Student: Which surface of the target, the HeH/LEM domain from Streptococcus, does this nanobody cover?

The target sequence is MNKYRSTVDFTSRAEGVSCSEGQIVELDGAVANQINDKASEKFPDYAPFLELVERKKQTVADIKKALEEKGIDYPSKATKEELLALLVE

The starting nanobody is QWQLVESGGGLVQAGGSLRLSCTASGFTASEYINAWYRQTAGNEREWVAFIYRRGRTNYAKSVKGRFTISRDNAKNTVYLQMNSLKPEDTAVYYCATFSLNLDEPNNYHWGQGTPVTVSS

Predicted structure:
Amino acid sequence: MNKYRSTVDFTSRAEGVSCSEGQIVELDGAVANQINDKASEKFPDYAPFLELVERKKQTVADIKKALEEKGIDYPSKATKEELLALLVE
Amino acid sequence: QWQLVESGGGLVQAGGSLRLSCTASGFTASEYINAWYRQTAGNEREWVAFIYRRGRTNYAKSVKGRFTISRDNAKNTVYLQMNSLKPEDTAVYYCATFSLNLDEPNNYHWGQGTPVTVSS
């Protein structure tokens, strides 16, 4: 999950989110984007409701899964930085 | 029942000033966003200014520096001080109260409006 700062007091029941202005919340990027899209459509003068503060750190397991999905081999003892370098190619 | 009652509109010469008032009853205005909108004939309502629950304000580009929104919580009243008025400020001015609820029907509460005419 990424960290976001709320810019306003808002409620979005579909996502189960209720925030006070300035509150830090952890949300998946897709959920935050959906909230901001609805905010822009319904309340454009007040959007966006969420500002990204910190992106989710990728775990070693996350990176290995991405490499495997692309069919890229990697050393079993590779560091996180080495694995990321293989993924970016 | 929730009510918003605007007052203070009228006829004024260009360069003049007016102060609009919006008194809320049946609820506490400071628990919500309070805003002024305006509407000219044949057009949709246009946002002018808002004052947020904790007092933060924002303004439409066309009025920034000339208009000031404020709230007197003891009187449950929202004001719009309009200075350096121009003929294009001629409109019916509406007070609005709402909260930012993304998945419920639009729950704006509107006053009846107060007309402002700025003559050249």

Tutor: Its CDR3 lies along the target strand F10 to S12 and reaches the helix bearing K38 and K42, beside the aromatic F43, Y46 and F49. CDR2 meets the target loops around D9 and E21. Numbering is sequential along each chain, with no antibody scheme. All structures and binding effects here are computed, not measured, and may be mistaken.

Student: Taking the best design so far as the reference, does the E104R mutant show enhanced affinity?

Tutor: No, predicted affinity is comparable. Binder E104 forms a salt bridge with target R13. Arginine gives that up but keeps the backbone hydrogen bond to target K42, which suggests the bridge contributes little. The start remains the reference.

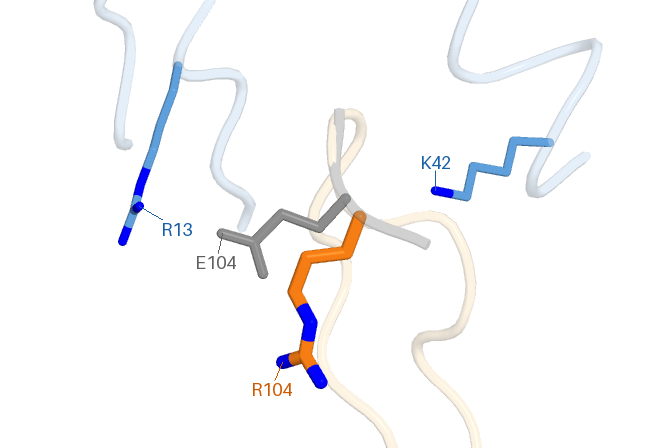
E104R is shown with target R13 and K42, the old side chain in gray, the new in orange and target residues in blue. Here and below, any dashes link polar atoms that lie close in one sampled model; the description keeps to bonds found in a majority of the models.

Student: What's Y52L likely to do to binding?

Tutor: Likely enhance it greatly. In CDR2, tyrosine rests against target V8, D9 and E21 and hydrogen-bonds to D9, whereas leucine only grazes T7, V8 and E21. Binder R54 trades its salt bridge with target D9 for packing against E21, and binder N101 gains a hydrogen bond to target T11. Perhaps the smaller side chain lets the loops settle better, though the contacts hardly explain so large a gain. This mutant becomes the reference.

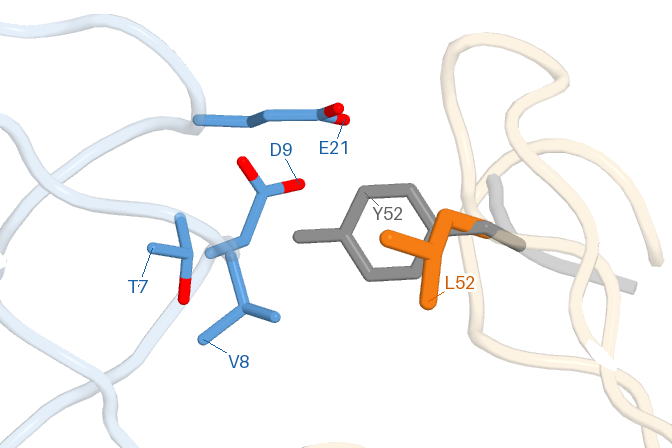
Y52L is shown with target T7, V8, D9 and E21.

Student: Tell me whether P105E leaves binding better or worse.

Tutor: Neither; modelled binding looks about equal, so proline stays. Either residue at this CDR3 position just brushes target K42, and glutamate forms no salt bridge with it.

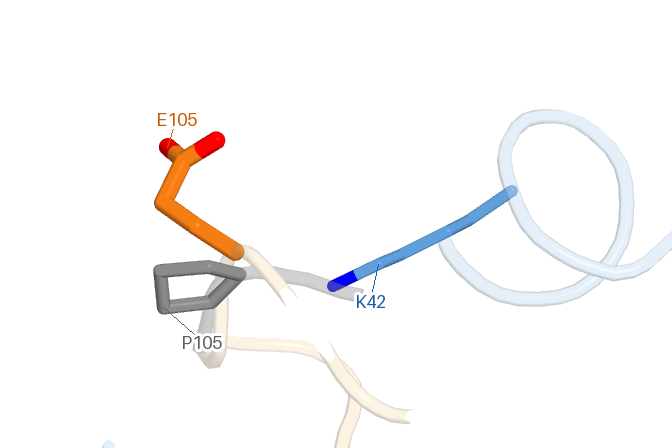
P105E is shown beside target K42.

Student: Do A35K and F50T together reduce the binder's hold?

Tutor: Yes, the predicted hold is greatly reduced, and no reliable pose emerges. In the reference, binder F50 packs against target Y46, which binder A35 lightly touches. Losing the ring or putting a long, charged chain nearby could spoil that fit, but the effects cannot be separated.

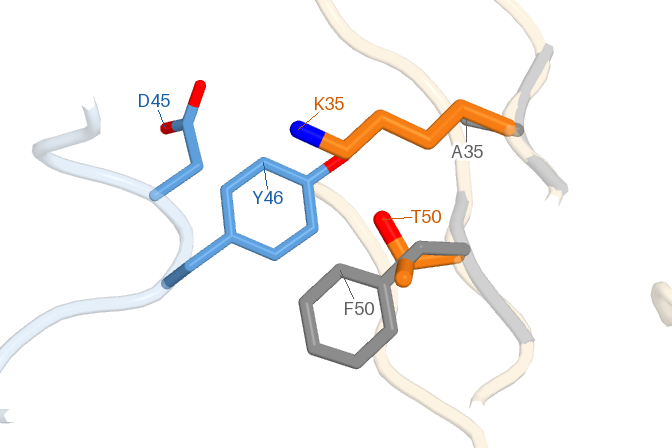
F50T and A35K are laid onto the reference pose, with target D45 and Y46.

Student: True or false: D103N makes the binder weaker.

Tutor: True, it is predicted to be weaker. Binder D103 hydrogen-bonds to target S12 and the backbone of R13 and A14, and forms a salt bridge with K38. Asparagine keeps those hydrogen bonds but loses the bridge. Pairing with target K38 therefore seems to outweigh any repulsion from nearby E15.

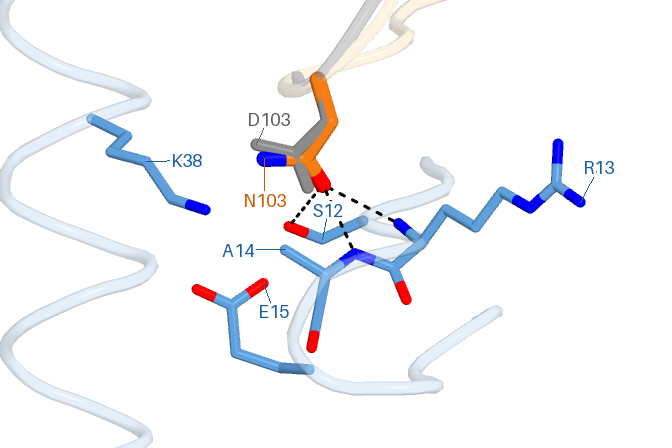
D103N is shown with target S12, R13, A14, E15 and K38.

Student: Does L102F enhance affinity over the reference?

Tutor: No, computed affinity is diminished. Binder L102 nestles among target S12, I35, K38, A39, F43 and F49. Phenylalanine keeps most of that but loses I35, and the flanking binder residues N101 and D103 lose hydrogen bonds. The ring probably fits this pocket less well and disturbs the loop.

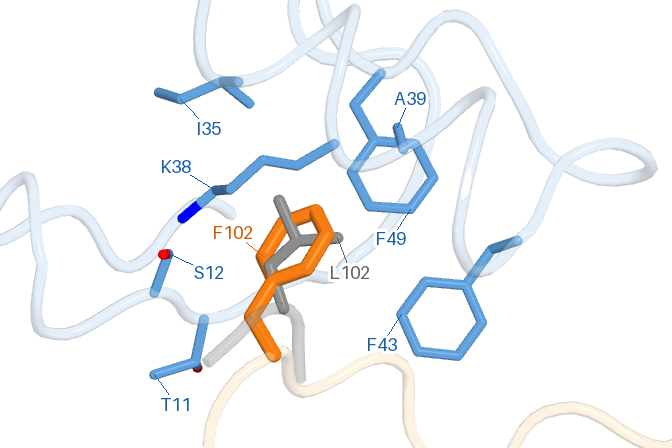
L102F is shown with target T11, S12, I35, K38, A39, F43 and F49.

Student: What are L100I and D103R likely to do?

Tutor: Likely diminish binding. Isoleucine retains leucine's contacts with target V8, F10, F43, Y46 and F49. Arginine pairs with target E15, but forfeits aspartate's hydrogen bonds and puts a positive charge beside K38. That makes D103R the likelier cause, although neither substitution is seen alone.

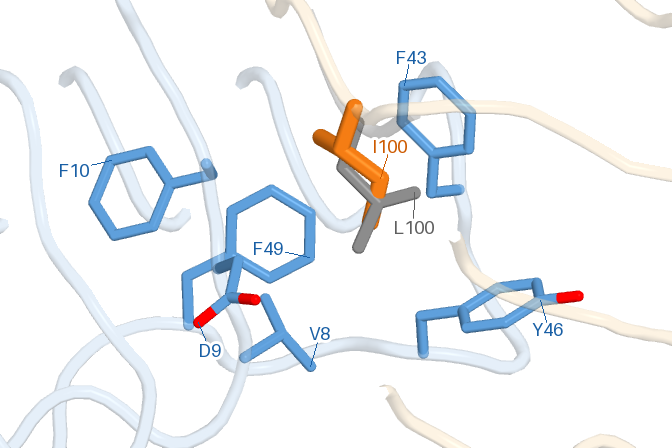
L100I is shown with target V8, D9, F10, F43, Y46 and F49.

Student: Is binding better or worse with P105W?

Tutor: Worse, by prediction. Tryptophan, like proline, only skims target K42. Binder N101 loses its hydrogen bond to target T11, but that also happens with the harmless P105E, so the contacts leave this drop unexplained.

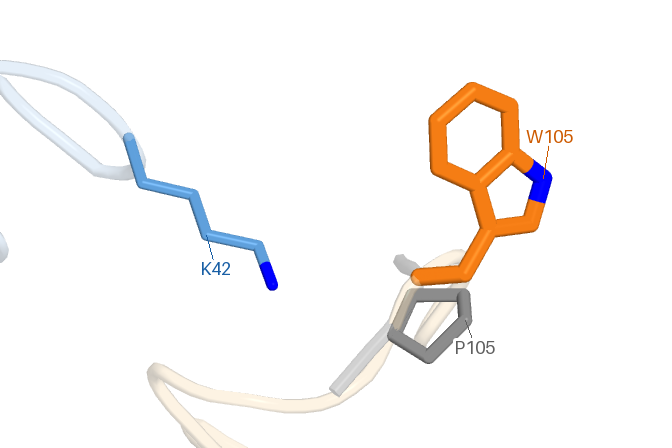
P105W is shown beside target K42.

Student: Do A35H, F50V and L52M loosen the hold on the target?

Tutor: Yes, the expected hold is far looser, with no dependable pose. Binder A35 and F50 face target Y46 in the reference, while L52 lies near T7, V8 and E21. Disruption around target Y46 is again plausible, but no single substitution can be blamed.

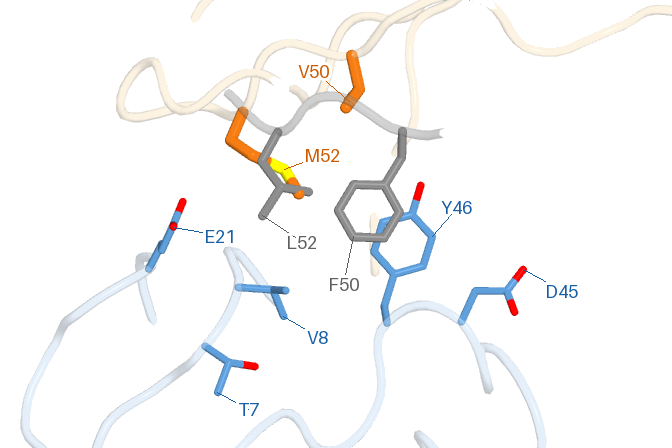
L52M and F50V are shown with target T7, V8, E21, D45 and Y46.

Student: True or false: combining L100I, L102N and N106D weakens binding.

Tutor: True, modelled binding is much weaker. Binder I100 keeps its packing, and position 106 still just brushes target K42 and F43. Asparagine at 102 hydrogen-bonds to target S12 and the I35 backbone, but loses leucine's packing against I35, A39, F43 and F49. A polar group in that greasy pocket is the likeliest cause, though it is not isolated.

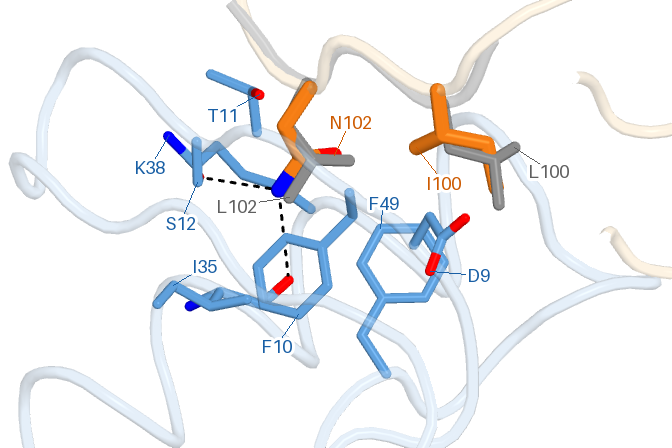
L102N and L100I are shown with target F10, T11, S12, I35, K38 and F49.

Student: Does the mutant with F50L, D103W and N106W show enhanced affinity?

Tutor: No, predicted affinity falls sharply, and the binder cannot be placed with confidence. The mutant removes both the ring that meets target Y46 and the carboxylate that pairs with K38, while adding bulk near K42 and F43. Any of these could contribute.

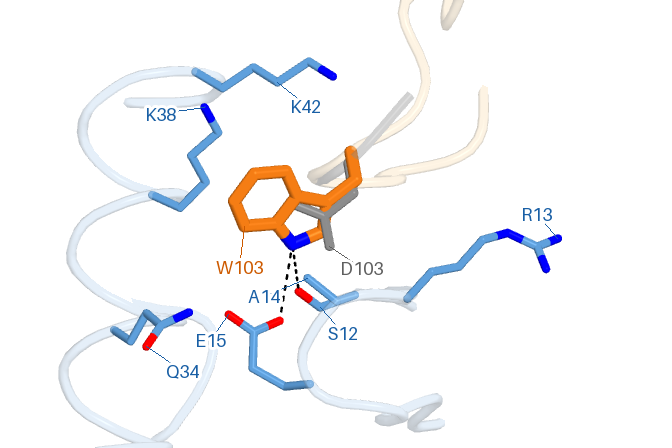
D103W is shown with target S12, R13, A14, E15 and K38.

Student: What should I expect from A35Y, R54H and N106W?

Tutor: Likely far poorer binding. In the reference, binder R54 lies against target E21, while binder A35 and N106 make only glancing contact. Large rings may crowd those sites, but without a trustworthy pose that is conjecture.

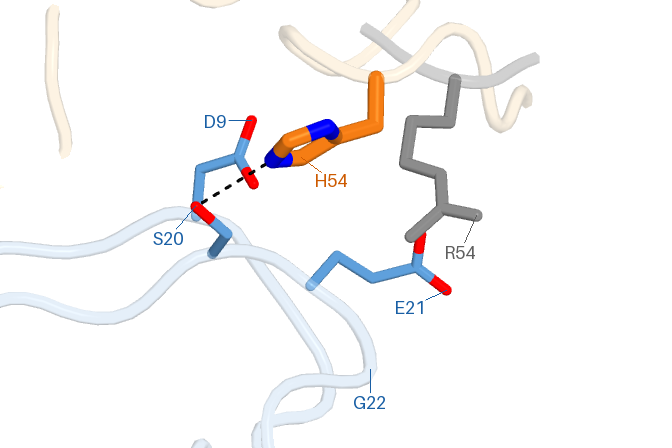
R54H is shown with target D9, S20, E21 and G22.

Student: Tell me whether N101S with D103E binds better or worse.

Tutor: Worse, as computed. Serine loses asparagine's hydrogen bond to target T11. Glutamate keeps the salt bridge with target K38 but loses the hydrogen bond to the A14 backbone. Its extra length may suit the site less well, though serine could share the blame. The reference still carries only Y52L.

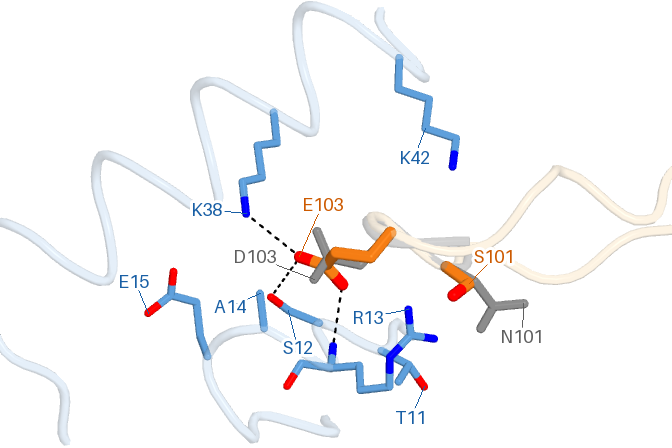
D103E and N101S are shown with target T11, S12, R13, A14, K38 and K42.

Student: Do F98I, P105E and N106D reduce the hold?

Tutor: No, the predicted hold becomes firmer, and all three enter the reference. Binder F98 packs against target Y46, whereas isoleucine only grazes F43 and Y46. Binder E105 stays marginal, and D106 has no steady contact. However, binder N107 now hydrogen-bonds to target K42 and leans on F43, and binder L52 packs against target E21. Some contacts go, including that of binder L102 with target I35. CDR3 may be settling more favorably, but the credit belongs to the set.

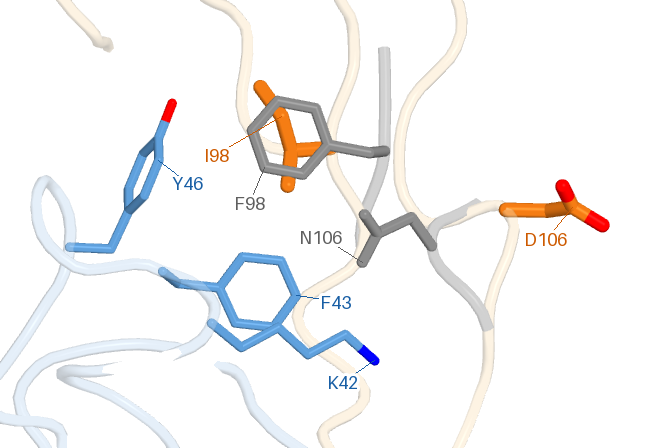
F98I and N106D are shown with target K42, F43 and Y46.

Student: True or false: I33T makes the binder weaker.

Tutor: False; its predicted binding barely shifts. In CDR1, isoleucine packs against target Y46 and threonine scarcely reaches it, while binder L102 regains target I35. The CDR1 contact appears dispensable, and the reference is unchanged.

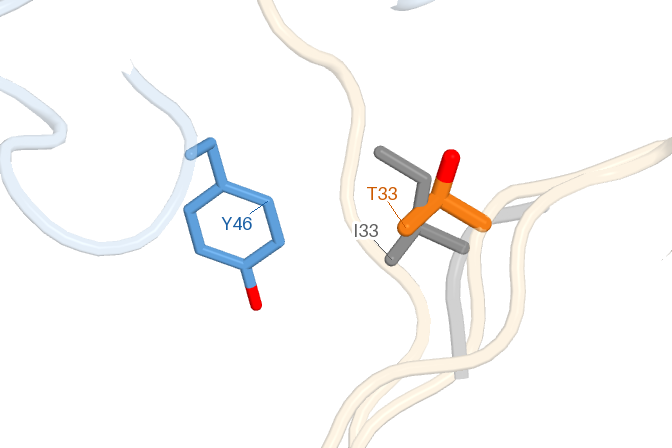
I33T is shown beside target Y46.

Student: Do I98V and E105P enhance affinity over the reference?

Tutor: Yes, modelled affinity is enhanced, and both carry forward. Valine packs against target Y46, which isoleucine only brushes. The restored proline has no steady contact, where glutamate skims target K42. Valine may fit more neatly, and the earlier indifference to P105E points toward it, but here the two change together.

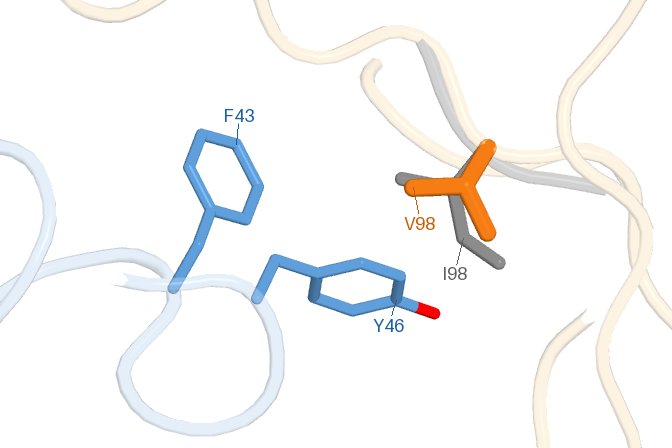
I98V is shown with target F43 and Y46.

Student: What's I33T likely to do in this new reference?

Tutor: Likely nothing. Both side chains only lightly touch target D9 and Y46. Binder R53 gains a hydrogen bond to target S20, and binder R54 swaps packing for a salt bridge with target E21, without evident benefit. Isoleucine stays.

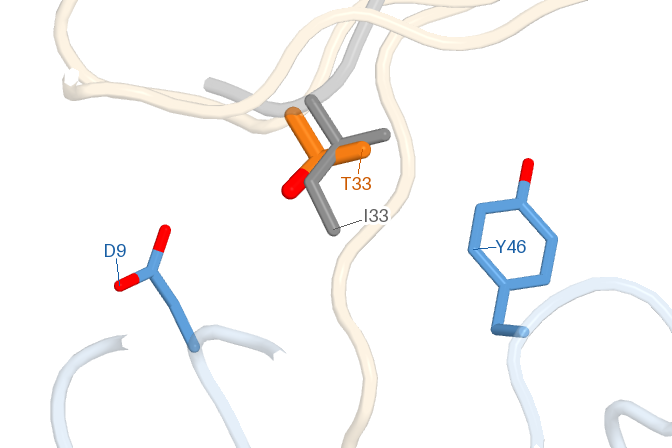
I33T is shown with target D9 and Y46.

Student: Does R56Y leave binding better or worse?

Tutor: Neither; predicted binding is about equal. Binder R56 hydrogen-bonds to the backbone of target T7, while tyrosine merely grazes E21. That bond seems to matter little, and the reference stands.

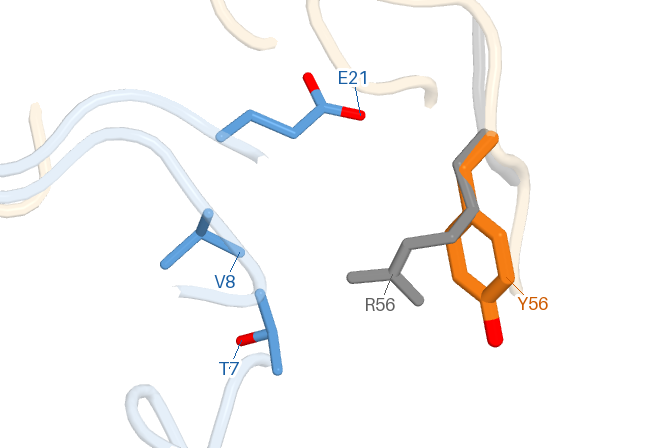
R56Y is shown with target T7, V8 and E21.

Student: Which design ranks highest overall?

Tutor: The one carrying Y52L, F98V and N106D relative to the start. It is predicted to bind far better than the start, with a confidently modelled interface.

Its sequence is QWQLVESGGGLVQAGGSLRLSCTASGFTASEYINAWYRQTAGNEREWVAFILRRGRTNYAKSVKGRFTISRDNAKNTVYLQMNSLKPEDTAVYYCATVSLNLDEPDNYHWGQGTPVTVSS

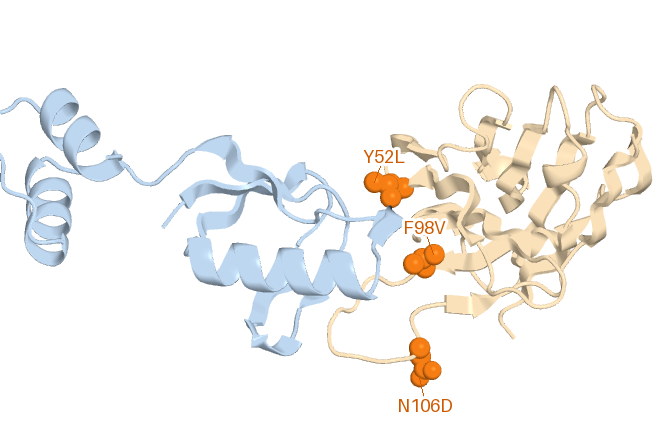
The whole final complex is shown with the target in pale blue, the binder in pale orange and side chains that differ from the start as orange spheres.

Student: So what does this target want from a binder?

Tutor: The predictions favor a CDR3 whose backbone pairs with target T11 at binder positions 100 and 102, with both leucines filling the hydrophobic surface around target F43 and F49. At binder 103 they favor aspartate, a short acid that reaches both target K38 and the backbone of R13 and A14.

Around target Y46, they favor keeping binder F50 and the small A35, although that evidence comes only from combined substitutions. The binder's framework also meets this region, with Y37 hydrogen-bonding to target Y46 and W47 resting on target D45. Leucine is strongly preferred to tyrosine at binder 52, and valine at 98 does well in company with aspartate at 106.

Binder positions 33, 56 and 104 tolerate the substitutions tried. The predictions argue against an aromatic residue at 102, loss of the negative charge at 103 and tryptophan at 105. Less directly, they also disfavor a polar residue at 102, and bulk at 35 paired with loss of the ring at 50.